The target is the MmcQ/YjbR family DNA-binding protein from Shinella zoogloeoides.

Target sequence: MISDDLVTMALGMPGAQENAHFGKRDFRVGEKIFMSLPDPGRAVLKFTPDQQSMVMETDPGLCAPVPGGWGRKGWTSVYFDGADGERVRELIAAAWRNVAPKRLVTPSLH

Starting nanobody, numbered sequentially along its chain: QVQLQESGGGLVQPGGSLRLSCAASGTDFDFFSAGWYRQAPGKERELVASIFDLGRTGYAESVEGRFTISRDNVKNTLYLQMNSLKPEDTAMYYCRDEVTASWGQGTQVTVSS

This is the structural model for those sequences.
């Protein structure tokens, strides 16, 4: 996989928008970041701590916590070079769901 | 919600230096993706310095080589070292945590002869 594949997946999420600060790309819904692309081959996704633990267990070597307090809160590096595209798409959707306004996650509840 | 408080602004002569600080409240907060913005009277707020991820930095062309962003996650503090200050740097300076989209209240920097 390459970064453009993840960009396409992230922007496909409802209400997702890209932001760029000095060449750093991040992806937001409701102004909250659910994904960033800090390096070639590495994305950072907003997981819950439970999701982070599950992915580390089920997909060894795919991800690691980011350093410090944000890592303890579930923010996770995902190494997507050579990763399965369907799996990465599922992880991006999970991250988006964690920060999206409730209305966008369950639109039929009106 | 993260609460941010800037300090270190003031009046300084051209060529002088200031160090701005942004303290975050909370016991388990780290600056991961954050920036310093400024707003001069009658202008839009602009990003002047960013730090993200493992410490990679970026700067607006107007301040590159003069300003240095850094963070100390033991103290939960974001810094902006401003050297060789010019009258054009006069503005209200704000820190922002990009992860939560949280803003500080701002600190005034005035560069005047």
């Amino acid at each position: 996989m390459i970064s453009d594949d993840l960009v396409t997946m992230a922007l496909g999420m409802p209400g997702a928008q890209e932001n760029a600060h000095f060449g750093k790309r991040d992806f937001r819904v409701g102004e909250k970041i659910f994904m960033s692309l800090p390096d070639p081959g590495r994305a950072v996704l907003k997981f819950t701590p439970d999701q982070q633990s599950m992915v580390m267990e089920t997909d060894p070597g795919l991800c690691a916590p980011v350093p410090g307090g944000w890592g303890r809160k579930g923010w996770t590096s995902v190494y997507f070079d050579g990763a399965d595209g369907e799996r990465v798409r599922e992880l991006i959707a999970a991250a988006w769901r964690n920060v999206a306004p409730k209305r966008l996650v369950t639109p039929s509840l009106h | 919600q993260v609460q941010l408080q800037e300090s270190g602004g003031g009046l300084v002569q051209p060529g002088g230096s200031l160090r701005l600080s942004c303290a975050a409240s909370g016991t388990d907060f780290d600056f991961f993706s954050a920036g310093w913005y400024r707003q001069a009277p009658g202008k839009e707020r602009e990003l002047v310095a960013s730090i993200f991820d493992l410490g990679r930095t970026g700067y607006a062309e107007s301040v590159e080589g003069r300003f240095t962003i850094s963070r100390d996650n033991v103290k939960n503090t974001l810094y902006l070292q401003m050297n060789s200050l010019k009258p054009e740097d006069t503005a209200m300076y704000y820190c922002r945590d990009e992860v939560t989209a949280s803003w500080g209240q701002g600190t005034q920097v005035t560069v005047s002869s």

Every structure and binding outcome here is a computer prediction; none has been measured.

## Round 1: Position 52

What happens if we mutate the binder's phenylalanine 52 to serine, in CDR2? The variant scores below the starting design, which remains the parent sequence. Phe52 rests against the target's Lys24, whereas the serine variant cannot be placed reliably. Losing the ring's broad surface is a plausible cause.

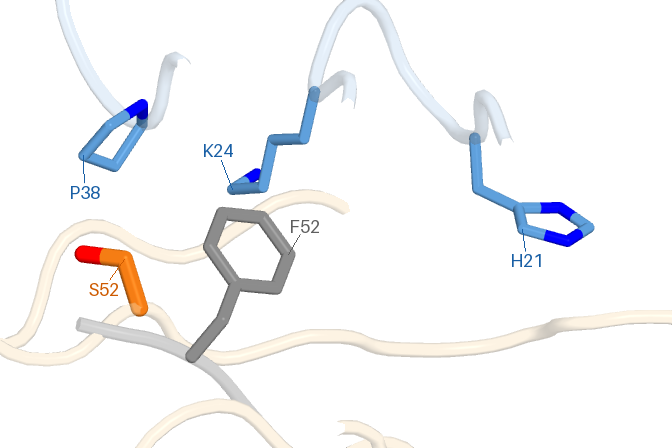
Phenylalanine 52 (gray) to serine (orange), with the target's His21, Lys24 and Pro38 in blue. Only one of the repeated predictions is pictured each time, with dashes for its possible hydrogen bonds; a bond that most other predictions lack is treated as absent in the text.

## Round 2: Positions 32 and 96

What about phenylalanine 32 to methionine in CDR1, with arginine 96 to lysine in CDR3? This pair scores above the parent sequence and is carried forward. Position 32 keeps the target's Trp70 and trades Val44 and Val66 for Trp75; flexible methionine may fit better against the two rings. Position 96 loses its salt bridge to the target's Glu31 and stays near the like-charged Arg28. We cannot yet credit either mutation alone.

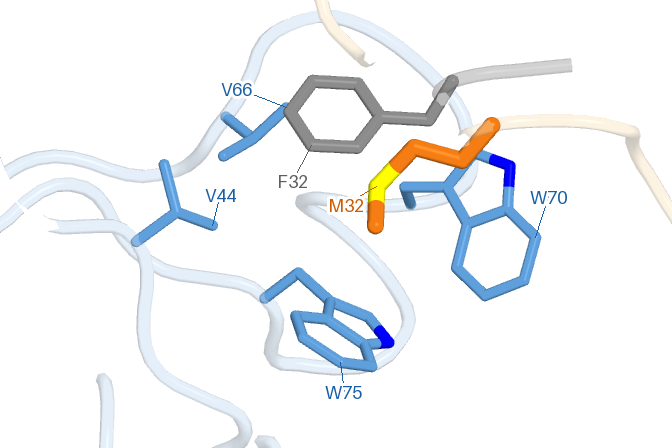
Phenylalanine 32 to methionine, beside the target's Val44, Val66, Trp70 and Trp75.

## Round 3: Positions 28 and 101

How does the binder fare with aspartate 28 to histidine in CDR1 and alanine 101 to tyrosine in CDR3? It scores below the parent sequence. Position 28 loses a backbone hydrogen bond to the target's Lys73, which may outweigh the tyrosine reaching the target's Arg28 as well as Glu31.

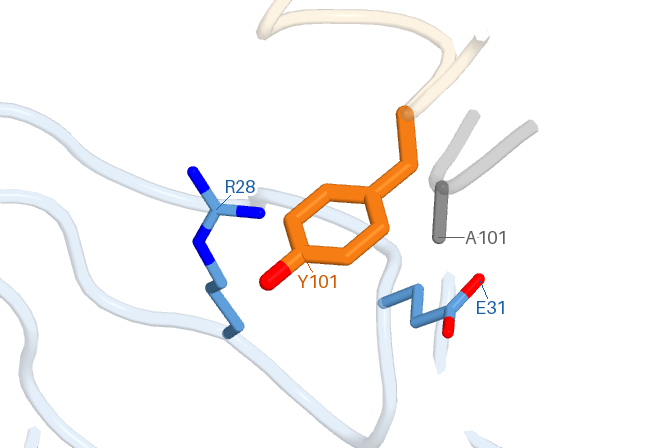
Alanine 101 to tyrosine, with the target's Arg28 and Glu31.

## Round 4: Positions 52 and 101

Suppose we change phenylalanine 52 to leucine and alanine 101 to glycine? The result scores below the parent sequence. Where Phe52 touches the target's His21 and Lys24, leucine reaches only Lys24, and glycine gives up most of alanine's contact with the target's Glu31. Either loss of surface could matter.

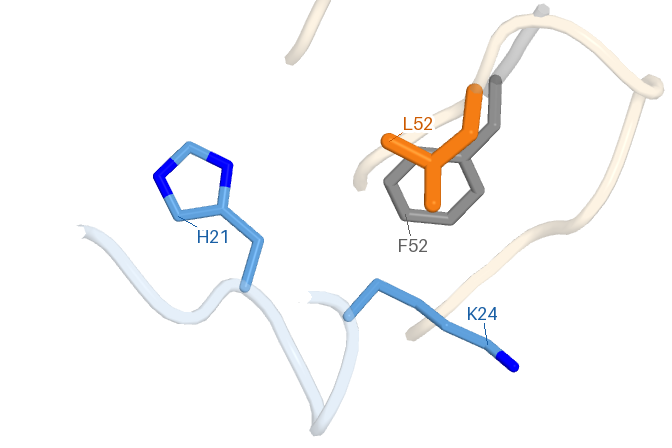
Phenylalanine 52 to leucine, near the target's His21 and Lys24.

## Round 5: Positions 52 and 54

What comes of two CDR2 mutations, phenylalanine 52 to isoleucine and leucine 54 to phenylalanine? Together they score below the parent sequence. Isoleucine also misses the target's His21. Position 54 shifts from the target's Arg42 and Pro67 to Val66 and Pro67, and the binder's Asp53 loses its salt bridge to Arg42.

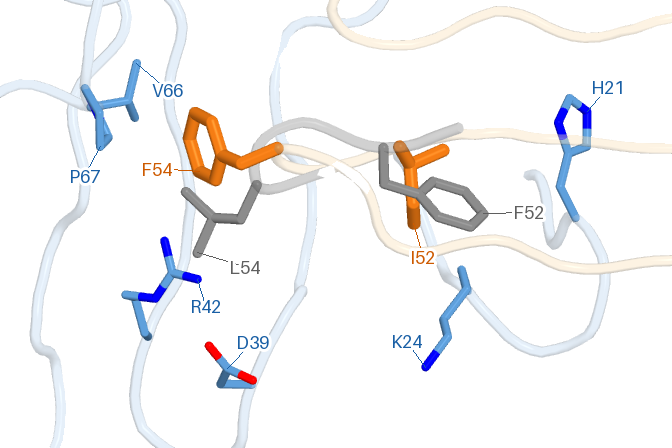
Leucine 54 to phenylalanine and phenylalanine 52 to isoleucine, with the target's His21, Lys24, Asp39, Arg42, Val66 and Pro67.

## Round 6: Position 29

Does one added hydroxyl matter, as in phenylalanine 29 to tyrosine in CDR1? The variant scores about level with the parent sequence and is not kept. Phe29 only grazes the target's Lys73, while tyrosine lies against its Trp70. The binder's Asp28 loses its hydrogen bond to Lys73, so gain and loss may cancel.

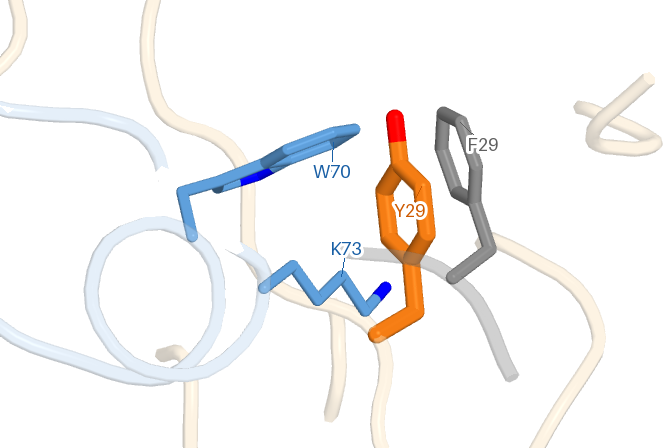
Phenylalanine 29 to tyrosine, with the target's Trp70 and Lys73.

## Round 7: Positions 28 and 98

What would you expect from aspartate 28 to histidine with glutamate 98 to tyrosine in CDR3? This design scores far below the parent sequence. Its placement is too uncertain to read new contacts, but neutral tyrosine cannot reproduce Glu98's salt bridge to the target's Arg28. Asp28's bond to the target's Lys73 may also suffer.

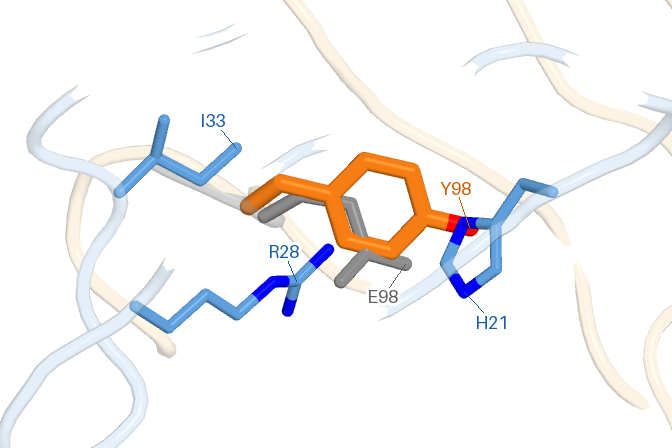
Glutamate 98 to tyrosine, laid onto the parent sequence's pose, with the target's His21, Arg28 and Ile33.

## Round 8: Positions 50 and 98

And if glutamate 98 to tyrosine comes with serine 50 to tryptophan in CDR2? Again the variant scores far below the parent sequence, with no dependable structure. Ser50 sits against the target's Phe22, where tryptophan may be too bulky. The tyrosine shared with round 7 is a suspect, though neither round isolates it.

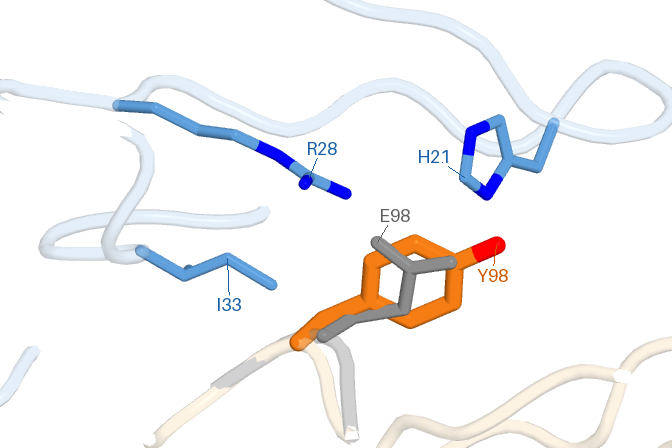
Glutamate 98 to tyrosine in this variant, overlaid on the parent sequence's pose near the target's His21, Arg28 and Ile33.

## Round 9: Position 54

What does leucine 54 to phenylalanine do alone? It scores below the parent sequence. The side chain leaves the target's Arg42 and Pro67 for Val66 and Trp70. As in round 5, the binder's Asp53 loses its salt bridge to Arg42, suggesting that the larger ring unsettles its neighbour.

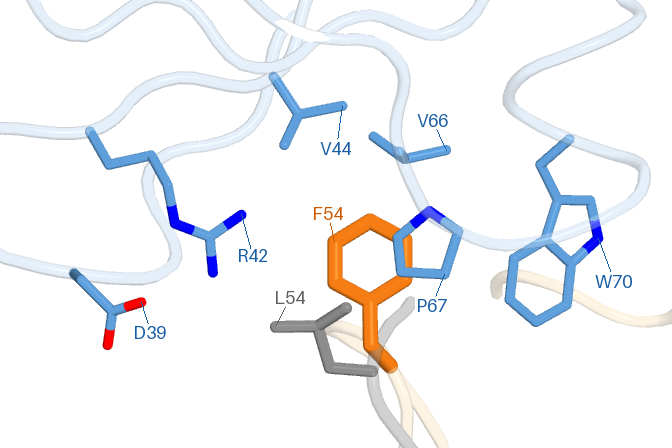
Leucine 54 to phenylalanine, with the target's Asp39, Arg42, Val44, Val66, Pro67 and Trp70.

## Round 10: Positions 59 and 99

Where do tyrosine 59 to phenylalanine in CDR2 and valine 99 to tryptophan in CDR3 take us? The design scores above the parent sequence and replaces it. Val99 touches only the target's Trp70 and Trp75. Tryptophan adds Ile33, Phe34, Met35, Ser36, Val44 and Lys46, plus a backbone-to-backbone hydrogen bond with Ile33. Filling this largely hydrophobic pocket is the likelier explanation, since either residue at 59 merely brushes the target's Phe22, but the mutations arrive together.

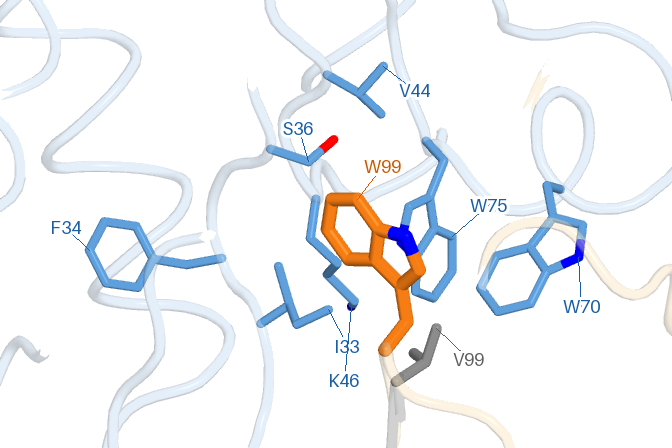
Valine 99 to tryptophan, among the target's Ile33, Phe34, Ser36, Val44, Lys46, Trp70 and Trp75.

## Round 11: Positions 30 and 54

How about aspartate 30 to valine in CDR1, with leucine 54 to histidine? The pair scores far below the parent sequence. Valine keeps a backbone hydrogen bond to the target's Trp70, but its nonpolar side chain cannot make aspartate's bond to the Gly69 backbone. The binder's Met32 also loses the target's Val66 and Trp75. Position 54 makes little contact before or after, though we cannot rule it out.

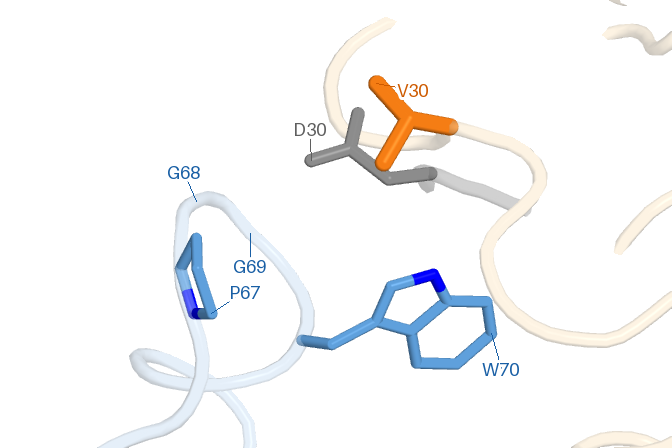
Aspartate 30 to valine, beside the target's Pro67, Gly68, Gly69 and Trp70.

## Round 12: Position 52

What if we introduce a charge, phenylalanine 52 to glutamate? That scores below the parent sequence. Glutamate forms a salt bridge with the target's Lys24 but loses His21, and the binder's Trp99 loses its hydrogen bond. This site appears to prefer an aromatic face even to a complementary charge.

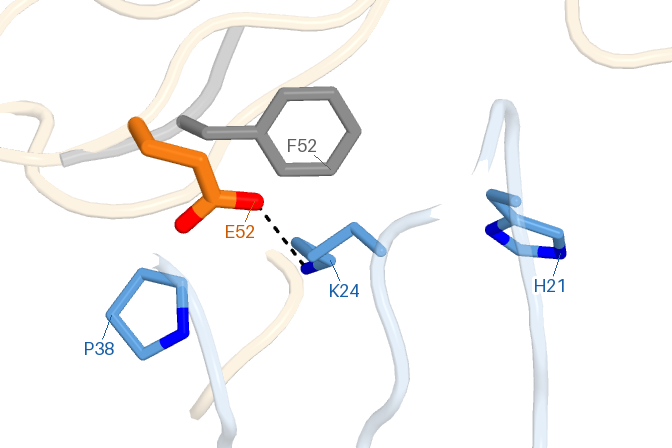
Phenylalanine 52 to glutamate, with the target's His21, Lys24 and Pro38.

## Round 13: Position 99

How does tryptophan 99 to leucine compare? Leucine scores below the parent sequence. Like valine, it reaches only the target's Trp70 and Trp75, with no hydrogen bond to Ile33. This single mutation supports a contribution from tryptophan itself: hydrophobicity without its reach seems insufficient.

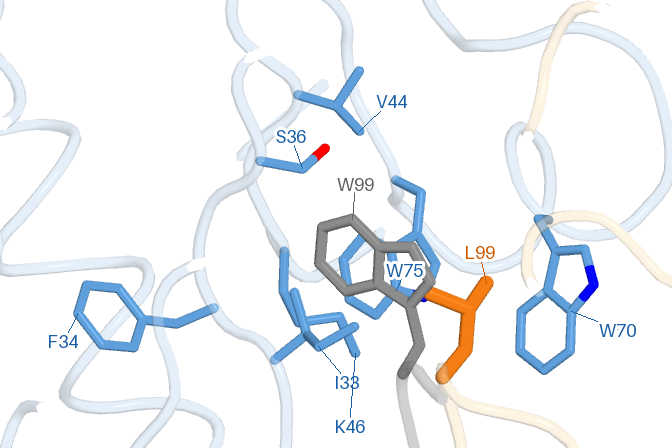
Tryptophan 99 to leucine, among the target's Ile33, Phe34, Ser36, Val44, Lys46, Trp70 and Trp75.

## Round 14: Positions 59 and 97

What follows from returning phenylalanine 59 to tyrosine while changing aspartate 97 to glutamate in CDR3? The variant scores far below the parent sequence. Both positions keep their contacts, 59 faintly with the target's Phe22 and 97 with its Trp70, so these do not explain the drop. The effect may be indirect, since the binder's Asp30 loses its bond to the target's Gly69, and Met32 parts from the target's Val66 and Trp75.

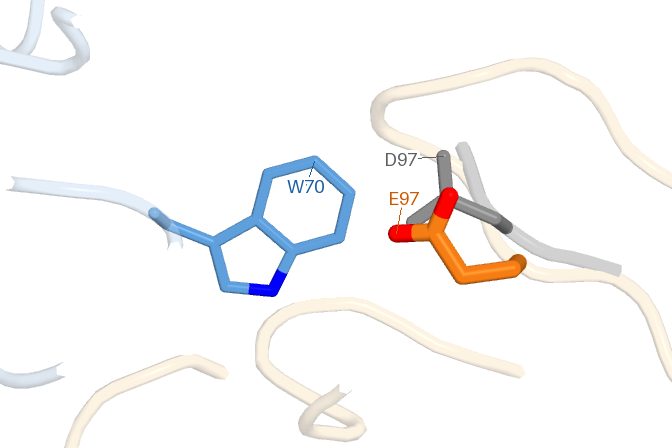
Aspartate 97 to glutamate, beside the target's Trp70.

## Round 15: Position 99

What do you predict for tryptophan 99 to glutamate? It scores far below the parent sequence. Contact shrinks to the target's Trp70 and Trp75, just as with leucine, so the steeper fall probably reflects placing a charge in hydrophobic surroundings.

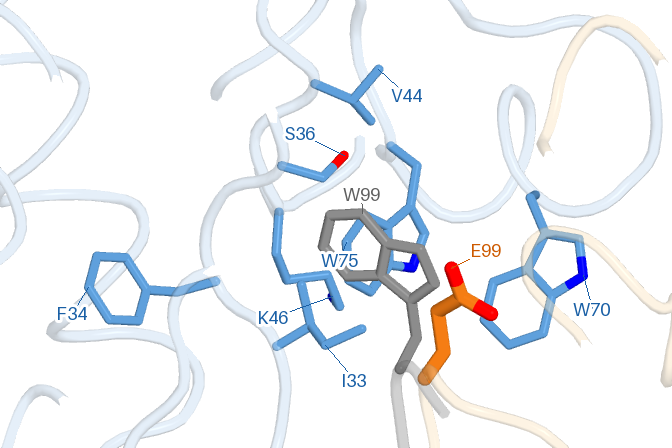
Tryptophan 99 to glutamate, among the target's Ile33, Phe34, Ser36, Val44, Lys46, Trp70 and Trp75.

## Round 16: Position 56

What if we remove a charge in CDR2, arginine 56 to asparagine? This scores above the parent sequence and is carried forward. Arginine forms a salt bridge with the target's Asp39 but sits near its positive Lys24; asparagine just skims Lys24. Relief of repulsion may outweigh the lost bridge, although CDR1 also loses contacts, including Asp30's bond to the target's Gly69, so the explanation is incomplete.

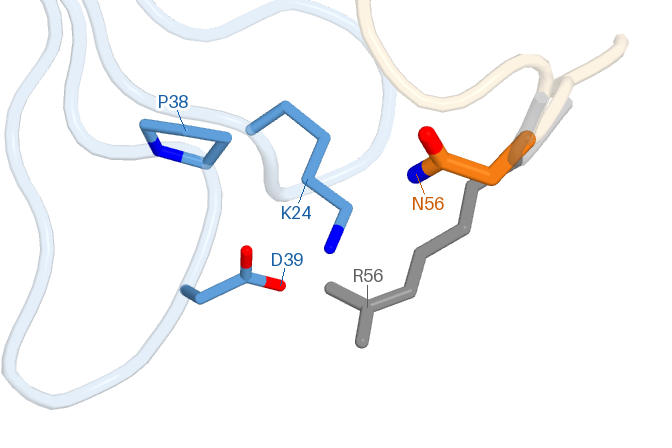
Arginine 56 to asparagine, with the target's Lys24, Pro38 and Asp39.

## Round 17: Position 32

What happens if we now return methionine 32 to phenylalanine? The design scores far below the parent sequence. Phenylalanine swaps the target's Trp75 for Val44, and the binder's Trp99 loses its hydrogen bond to the target's Ile33, even as CDR1 regains contacts. Methionine matters in this background, perhaps because it accommodates Trp99 better than a rigid ring does.

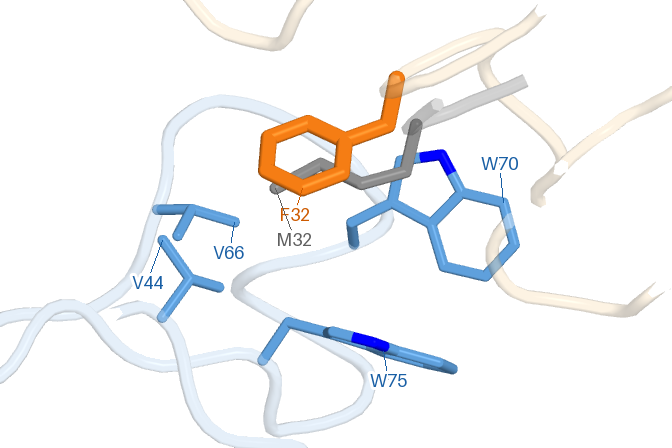
Methionine 32 to phenylalanine, beside the target's Val44, Val66, Trp70 and Trp75.

## What does this target want?

The best design comes from round 16, carries Met32, Asn56, Phe59, Lys96 and Trp99, and scores far above the start, with a moderately confident predicted interface.

Its sequence: QVQLQESGGGLVQPGGSLRLSCAASGTDFDFMSAGWYRQAPGKERELVASIFDLGNTGFAESVEGRFTISRDNVKNTLYLQMNSLKPEDTAMYYCKDEWTASWGQGTQVTVSS

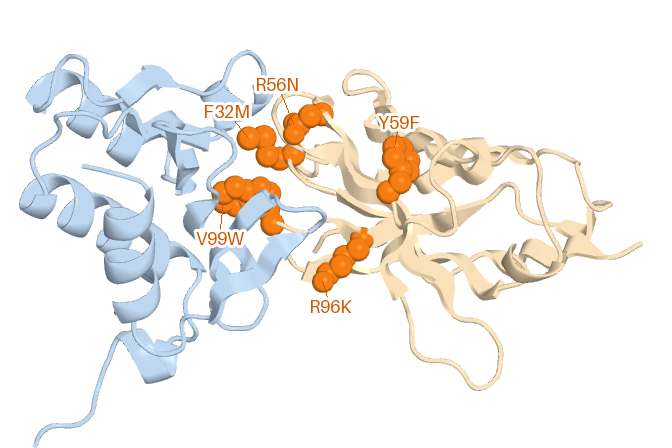
The final complex, with the target pale blue, the binder pale orange and side chains that differ from the start as orange spheres.

The predictions favor a large aromatic at binder position 99, reaching the target's Ile33, Phe34, Val44, Lys46 and Trp75, and a flexible methionine at 32 against its Val66, Trp70 and Trp75. In CDR2 they favor phenylalanine at 52, facing the target's His21 and Lys24, leucine over phenylalanine at 54, and neutral asparagine over arginine at 56.

Less directly, they favor keeping the binder's acidic residues: Asp28 and Asp30 by the target's Lys73, Asp53 by its Arg42, and Glu98 by its Arg28. They argue against shrinking or charging positions 52 and 99, and against phenylalanine at 32 alongside Trp99. Paired mutations also caution against bulk at 50 and a longer side chain at 97.